Side-chain replacements in a nanobody against a STAS domain protein

The target was a STAS domain-containing protein from Leptospiraceae, or possibly one domain of it.

Target sequence: MEIKDLDYNIQYDEATKTVKFTGSIRLQNLPAYEPIKLFLRDVAKLCQGALLTMDFRELQFVNSSGITTLSMFIIDSRKSATYQIKIKGSLNVSWQSKSLSNFKKLWDQVVLEIS

Starting nanobody, numbered sequentially rather than by an antibody scheme: QVQLVESGGGLVQPGGSLRLSCAASGFTFNEDYDALMGWFRQAPGQGLEAVAAILLSERFTYYADSVKGRFTISRDNSKNTLYLQMNSLRAEDTAVYYCAALIFDLRRDGYHSAYWGQGTLVTVSS

Co-folded model of the target and the binder:
């Protein structure tokens, strides 16, 4: 499964149950994020009873609507609690070194791996 | 700098109502900043549960299923205050309610800072 755009890519690999975010996601508003929201919902269906890895290490930029979309996915995932989430981040990506740990405050069972 | 102070908690009977307030200081919503603000609660022996949230720039609201139709989140920008109107209260709504904010710096994509209030106790008991 994949969303491919000029500025970013979101790809799910079933073998590793990993969704990888690459590039810069600066969509205009929350309605514009609906395809990404639906993509993540479909990925969650494939990860029932398993560990979903969300790999942000190559996500250089994301705007506030994007962070909101990702945050709501974590909140919805906590509500169902039918799979676990691991987040991979990079200390070399400045928004992640500052802010990525805030996702664990939304669901304390999220595993953070920032390197 | 940024502070969040909750108030409005207390003891209420089942079926009653309360309005929680979260006074924010050290932050002003403008063209340089946005906020995702919300309420979390923690019942005795339980983890934090997200109750309601609002993204200030887009008027987006979120509600947990357990509170939909009973709770309403809102804000008053002139007072820099977030509200949670809680109606038809039930015993299971008993918790410490925390105000929280993610403050986004719109000049630096992805940058946000998280702030938490100290909580206000809501007890629903006959």
């Amino acid at each position: 499964m994949e969303i491919k755009d000029l500025d970013y890519n979101i790809q799910y690999d079933e073998a590793t149950k990993t969704v990888k975010f690459t590039g810069s996601i600066r969509l205009q508003n929350l309605p514009a994020y609906e395809p990404i929201k639906l993509f993540l919902r479909d990925v969650a269906k494939l990860c029932q009873g398993a560990l979903l890895t969300m790999d942000f290490r190559e996500l250089q930029f994301v705007n506030s609507s994007g962070i909101t979309t990702l945050s709501m996915f974590i909140i919805d995932s906590r509500k169902s609690a039918t799979y676990q989430i691991k987040i991979k981040g990079s200390l070399n990506v400045s928004w992640q070194s500052k802010s990525l740990s805030n996702f664990k405050k939304l669901w304390d069972q999220v595993v953070l791996e920032i390197s | 700098q940024v502070q969040l102070v909750e108030s409005g908690g207390g003891l209420v009977q089942p079926g009653g109502s309360l309005r929680l307030s979260c006074a924010a200081s050290g932050f002003t919503f403008n063209e340089d900043y946005d906020a995702l603000m919300g309420w979390f609660r923690q019942a005795p022996g339980q983890g934090l549960e997200a109750v309601a949230a609002i993204l200030l720039s887009e008027r987006f609201t979120y509600y947990a299923d357990s509170v939909k139709g009973r709770f309403t989140i809102s804000r008053d920008n002139s007072k820099n205050t977030l509200y949670l109107q809680m109606n038809s209260l039930r015993a299971e709504d008993t918790a410490v309610y925390y105000c929280a904010a993610l403050i986004f710096d719109l000049r630096r994509d992805g940058y946000h800072s998280a702030y938490w209030g100290q909580g206000t106790l809501v007890t629903v008991s006959s």

Every structure and outcome here came from a computer prediction, and none was measured in an experiment.

The first candidate carried the binder replacements F60Y+D109G. In the starting design, F60 in CDR2 rested against target L30 and M72, while D109 in CDR3 formed a salt bridge with target R26 and lay along F61, V62 and N63. Introducing the pair left predicted binding about steady, so the starting design remained the incumbent, the best so far. Y60 kept only the L30 contact, G109 merely grazed the target, and binder D34 gained a hydrogen bond to target S64. The salt bridge appeared dispensable, although the new bond may have offset its loss.

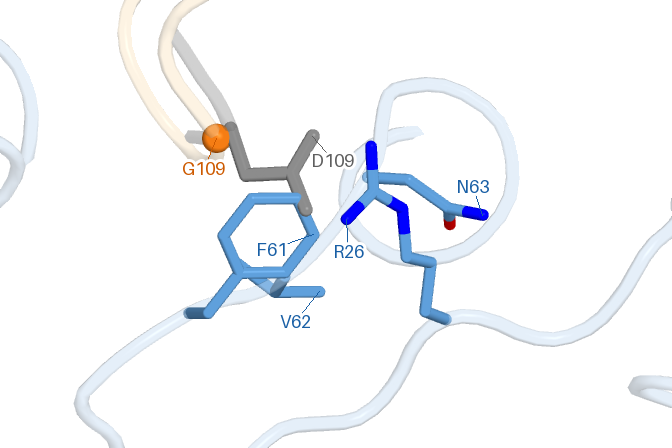
D109G beside target R26, F61, V62 and N63, with the old side chain in gray, the new residue in orange and the target's residues in blue. These views use one predicted model apiece and draw its polar contacts as dashes; the text counts only contacts that most of the models share.

The next candidate, Y111I, replaced a CDR3 tyrosine that hydrogen-bonded to target S94 and leaned against S94, W95 and K98. Predicted affinity stayed about the same, and the incumbent was kept. Isoleucine still met W95 and K98 but let go of S94. Elsewhere, binder D34 gained a hydrogen bond to target S64, and binder D109 lost contact with target V62. An aromatic ring did not seem necessary here.

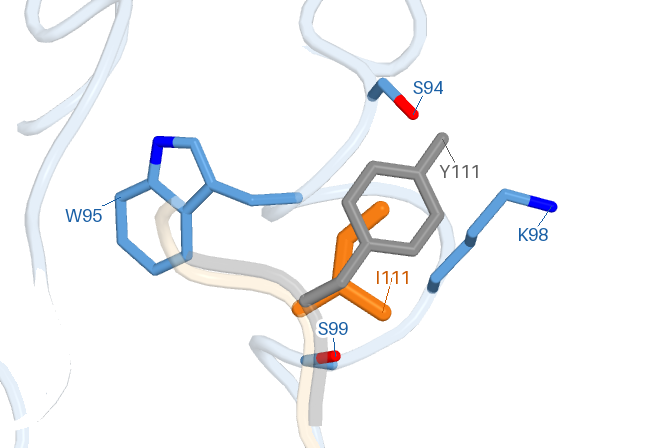
Y111I with target S94, W95, K98 and S99.

F60R+H112Q altered both CDR2 and CDR3. F60 lay against target L30 and M72, while H112 touched target I67, S99 and N102 and was hydrogen-bonded to S99. With this pair, the binder was expected to bind far less tightly, and the candidate was dropped. It could not be placed reliably on the target, so its new contacts were unknown. Arginine may have brought a charge onto a nonpolar patch, or glutamine may have fitted poorly where the histidine ring had been, but the effects could not be separated.

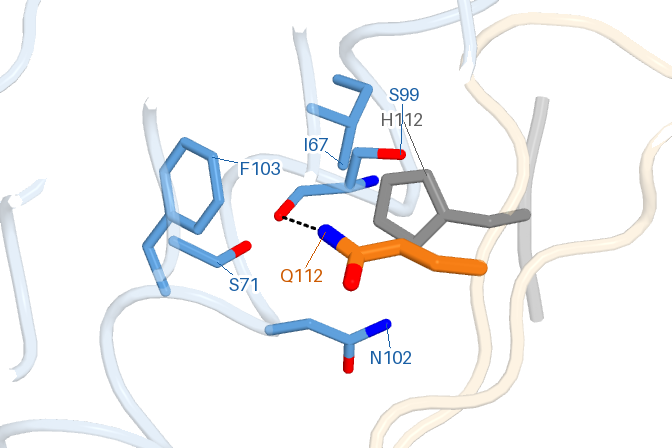
H112Q among target I67, S71, S99, N102 and F103.

L55S replaced a CDR2 leucine that sat against target L30 and T68. Introducing it gave much looser predicted binding, and leucine stayed. No dependable bound arrangement emerged. Serine is small and polar, so it probably could not cover the nonpolar surface of L30 as leucine had.

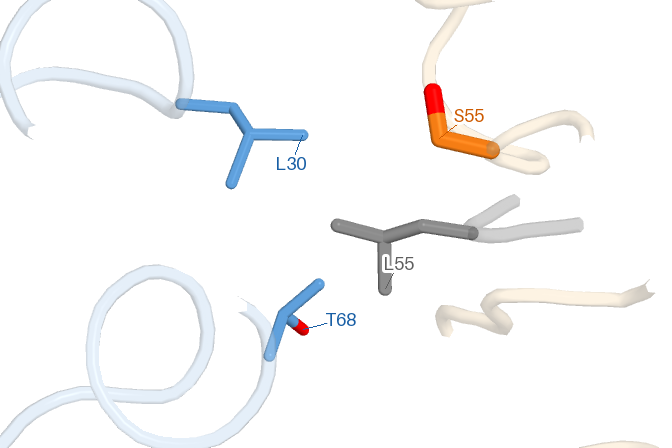
L55S next to target L30 and T68.

In F104H+Y111L, both replacements fell in CDR3. F104 had contacted target S64 and I67, and Y111 had met target S94, W95 and K98. Predicted affinity went down sharply, leaving the incumbent in place. The modelled complex was too uncertain to read for contacts. Since the similar isoleucine had been tolerated at position 111, suspicion fell more on the histidine, though neither replacement was tested alone.

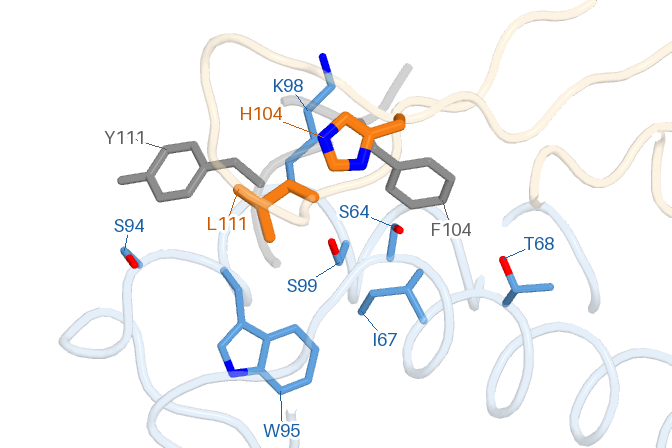
F104H+Y111L with target S64, I67, S94, W95 and K98.

E58W changed a CDR2 glutamate that lay against target N29 and L30 and hydrogen-bonded to S65 and the backbone of L30. With tryptophan, the binder was expected to bind much less tightly, and the replacement was discarded. The prediction did not settle on a binding position. A carboxylate can accept hydrogen bonds from backbone amides and hydroxyls, and the bulky indole probably could neither take over that role nor fit the same space.

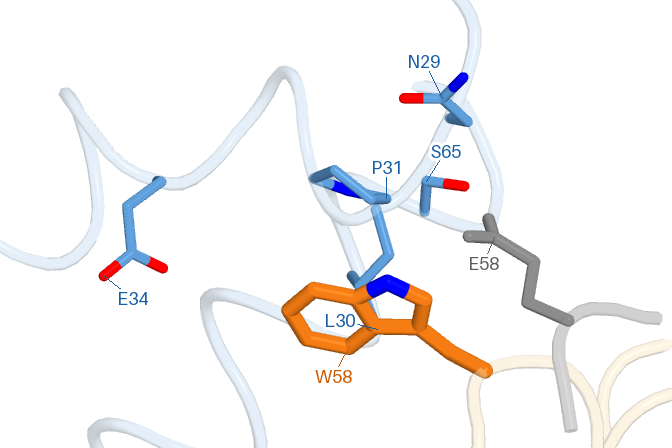
E58W near target N29, L30, P31, E34 and S65.

F104Q replaced only the CDR3 phenylalanine that touched target S64 and I67. Introducing it gave tighter predicted binding, and this candidate became the incumbent. Q104 lay against target N63 and hydrogen-bonded to both the side chain and the backbone of S64. The binder also shifted: its D34 and L55 reached target S64 and its H112 reached N63, while its D109 left target F61 and V62 and its G110 lost a backbone hydrogen bond to V62. Glutamine's flexible amide seemed to suit this polar spot. Histidine is polar too, yet had fared badly as part of a pair, so reach and geometry may also have mattered.

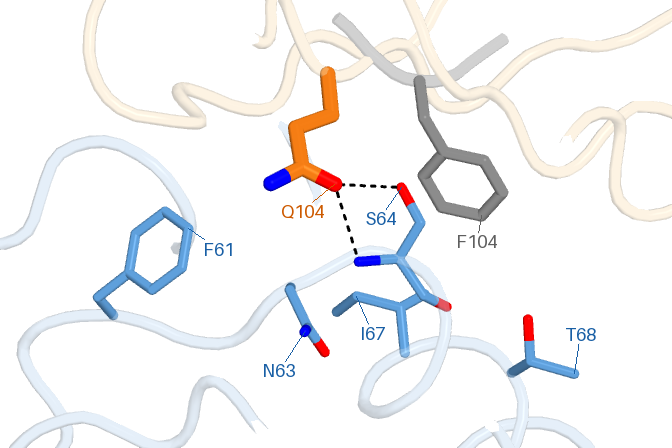
F104Q with target F61, N63, S64, I67 and T68.

On that background, L102M replaced a CDR3 leucine that contacted target S99. Predicted affinity went up, and the incumbent now carried F104Q+L102M. Methionine kept S99 and also reached target I67 and N102, although binder H112 lost its contact with I67 and binder Y111 no longer rested on target S94. The longer, unbranched side chain probably followed the surface more closely than leucine could.

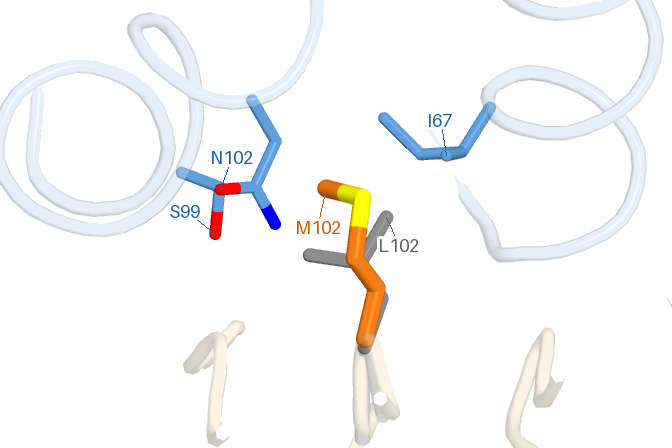
L102M beside target I67, S99 and N102.

Y62T+S113N paired a CDR2 replacement with one in CDR3. Binder Y62 had lain across target M72 and I75, whereas S113 only brushed target K98. With both changes, the binder was expected to bind far less tightly, and neither was retained. There was no trustworthy complex to inspect. Losing the ring over a hydrophobic patch was the likelier cause, but an effect of asparagine on the CDR3 loop could not be excluded.

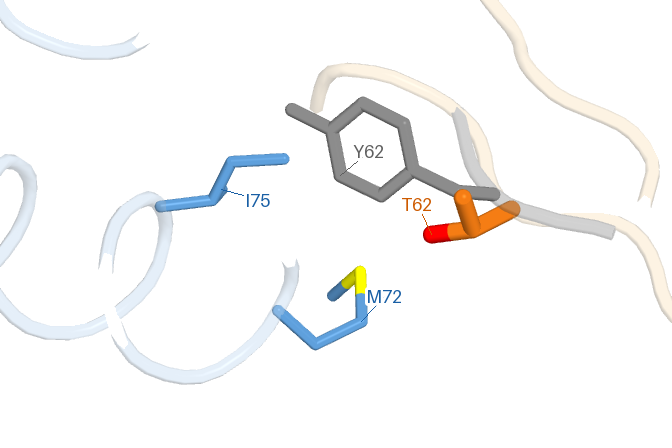
Y62T, overlaid on the incumbent's pose, with target M72 and I75.

E58T returned to the glutamate that touched target N29 and hydrogen-bonded to S65 and the L30 backbone. Introducing threonine led to far looser predicted binding, so E58 stayed. The binder's placement became uncertain. Threonine can form hydrogen bonds, but it is uncharged and was probably too short to reach the same partners. Together with the tryptophan result, this suggested a need for glutamate's particular length and acceptor group.

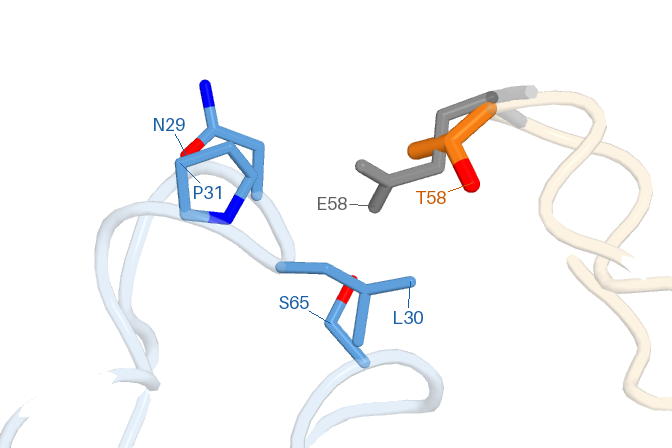
E58T, superimposed on the incumbent's pose, with target N29, L30, P31 and S65.

D34S+Y62F changed a CDR1 aspartate that contacted target S64 and the tyrosine that covered target M72 and I75. Predicted affinity fell steeply, and the incumbent stood. No new contacts could be assigned with confidence. Serine shortened the side chain and removed a charge, while phenylalanine removed a hydroxyl, and this candidate alone could not show which loss mattered.

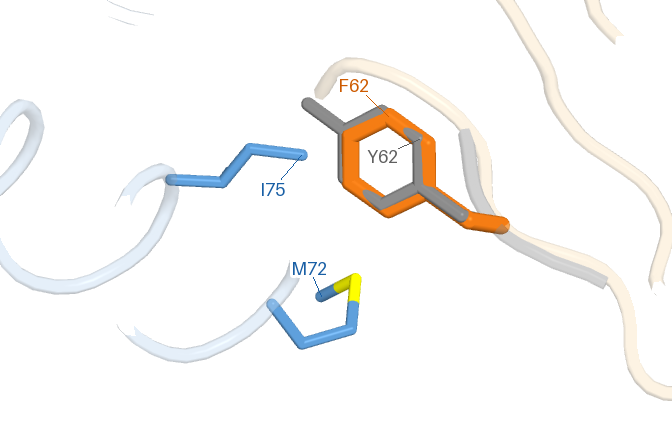
Y62F, placed on the incumbent's pose, beside target M72 and I75.

G110V added a side chain to a CDR3 glycine whose backbone, in the incumbent, hydrogen-bonded to target S94. With valine, the binder was expected to bind about as tightly, and glycine was kept. V110 made no consistent contact with the target. Binder D109 regained target F61, and binder H112 lost a contact with target W95. The loop seemed able to trade minor contacts here at little cost.

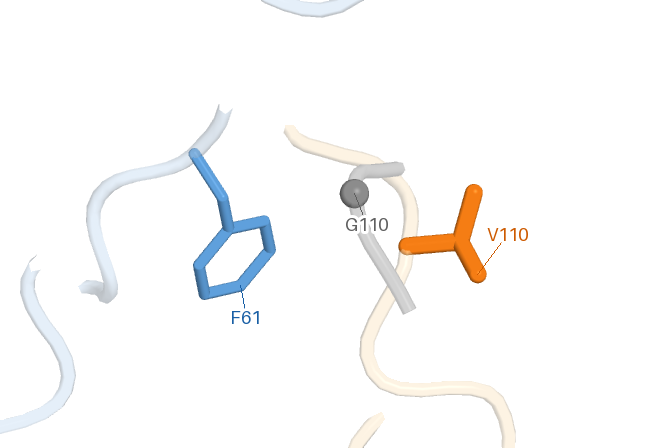
G110V with target F61.

L55T replaced the CDR2 leucine that now sat against target L30 and S64. Introducing it loosened predicted binding greatly, and the candidate was set aside. As with serine, no convincing docked arrangement was found. Threonine's extra methyl group was apparently not enough, which suggested that the position needed a longer, nonpolar side chain.

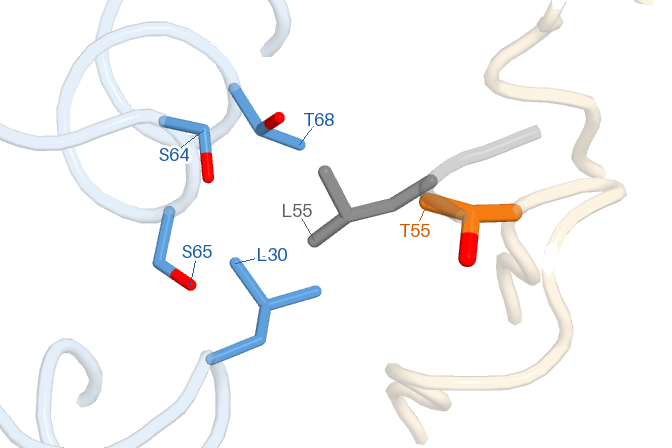
L55T among target L30, S64, S65 and T68.

Y111T+A114S changed two CDR3 residues that by now had only glancing contacts, Y111 with target F61 and K98, and A114 with target K98, S99 and N102. Predicted affinity rose, and both replacements joined F104Q+L102M in the incumbent. T111 hydrogen-bonded to target S94, and S114 to the backbone of target K98. Between them, binder H112 gave up target W95, regained I67 and formed hydrogen bonds to the side chain and backbone of S64. The small hydroxyl groups may have seated the loop better, though neither replacement could be credited separately.

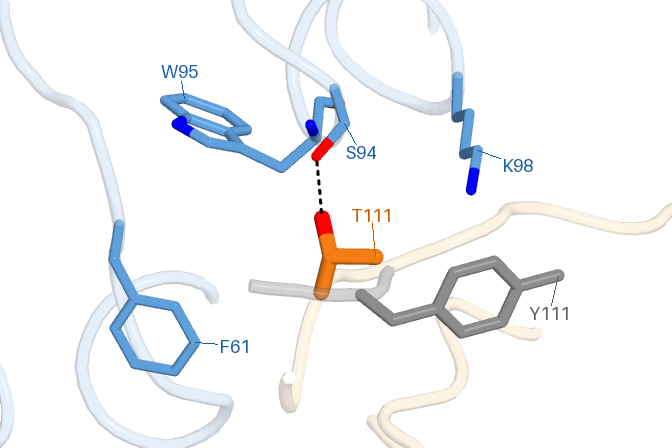
Y111T with target F61, S94, W95 and K98.

M102Y put an aromatic ring in place of the methionine that touched target I67, S99 and N102. With tyrosine, the binder was expected to bind much less tightly, so methionine remained. Y102 still met I67 and S99 but not N102. Binder T111 also lost its hydrogen bond to target S94, and H112 lost both its bond to the target S64 side chain and its I67 contact. The rigid ring probably displaced the neighboring stretch of loop. Across leucine, methionine and tyrosine, flexible reach seemed more useful than bulk.

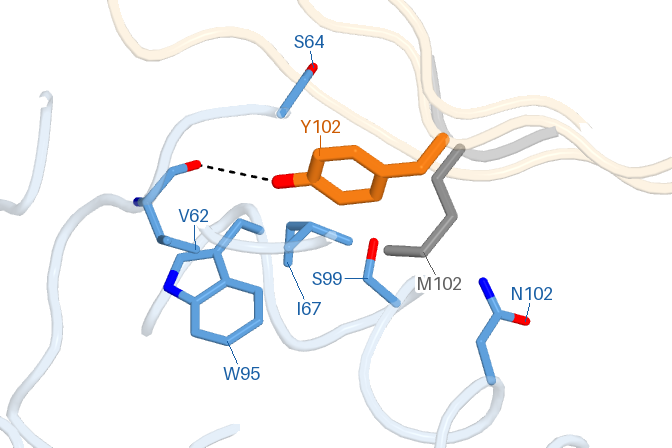
M102Y with target V62, S64, I67, W95, S99 and N102.

Y62F, this time alone, removed the hydroxyl from the CDR2 ring lying on target M72 and I75. Introducing it left predicted binding roughly steady, and the incumbent kept its tyrosine. Phenylalanine touched the same target residues, so the ring appeared to matter more than the hydroxyl. This also pointed to D34S as the likelier problem in D34S+Y62F, although that pair had been tested on an earlier incumbent.

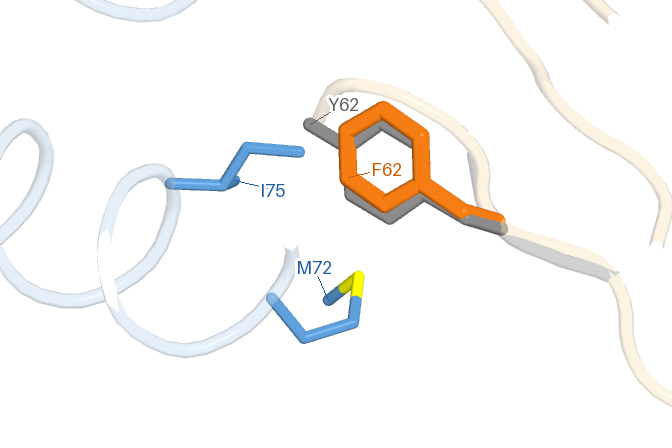
Y62F next to target M72 and I75.

S114D replaced the CDR3 serine that hydrogen-bonded to the backbone of target K98. Predicted affinity dropped a long way, and serine was retained. Aspartate touched target K98 and N102 but did not make that bond. Binder T111 also lost its hydrogen bond to target S94, and the backbone of H112 lost its bond to target S99. Unlike serine, a charged aspartate side chain cannot donate a hydrogen bond, and its extra size and charge probably unsettled the loop despite the nearby lysine.

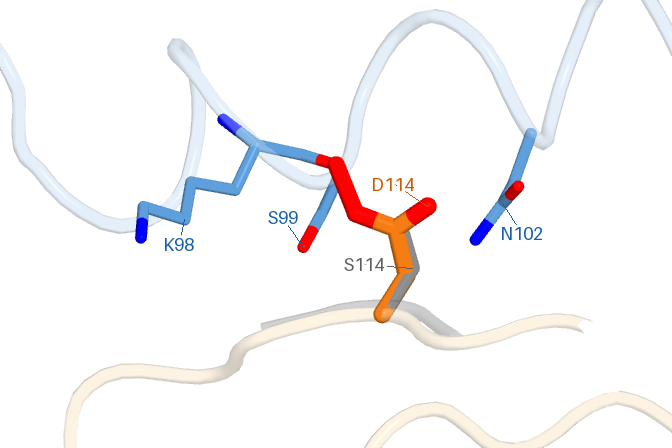
S114D beside target K98, S99 and N102.

The best design overall carried L102M+F104Q+Y111T+A114S. It was predicted to bind far more tightly than the starting nanobody, and its interface was modelled with confidence.

Final sequence: QVQLVESGGGLVQPGGSLRLSCAASGFTFNEDYDALMGWFRQAPGQGLEAVAAILLSERFTYYADSVKGRFTISRDNSKNTLYLQMNSLRAEDTAVYYCAAMIQDLRRDGTHSSYWGQGTLVTVSS

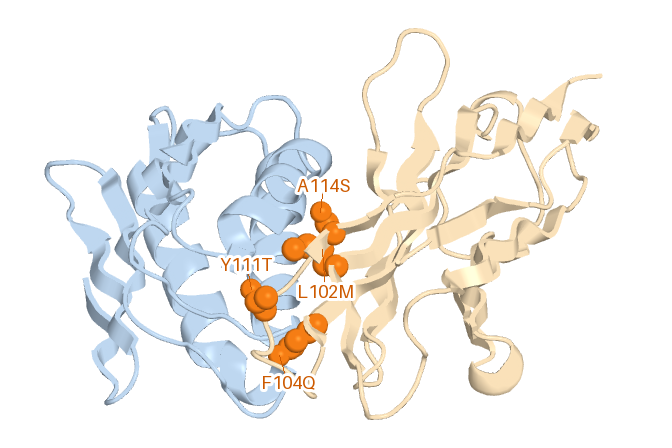
The whole final complex, with the target in pale blue, the binder in pale orange and the side chains that differ from the start as orange spheres.

Against this target, the predictions favored a CDR2 that covered the nonpolar surface of target L30, M72 and I75. That meant leucine at binder position 55 and aromatic rings at 60 and 62, with either tyrosine or phenylalanine serving at 62. Beside them, glutamate at 58 supplied hydrogen bonds to target S65 and the L30 backbone. Binder D34, against target S64, also seemed worth keeping, on less direct evidence. The framework contributed too, with binder F40, L48, D65 and W116 meeting target L106, R78, K79 and N102 respectively, but these positions were never varied.

In CDR3, the predictions favored flexible packing and well-placed hydrogen bonds: methionine at 102 against target I67, S99 and N102, glutamine at 104 for target S64, and threonine at 111 together with serine at 114 for target S94 and the K98 backbone. Between those last two, H112 linked target V62, S64 and S99. Binder positions 109 to 111 tolerated some change. The clearest things to avoid were a small polar residue at 55, tryptophan or threonine in place of the glutamate at 58, a bulky ring at 102 and aspartate at 114.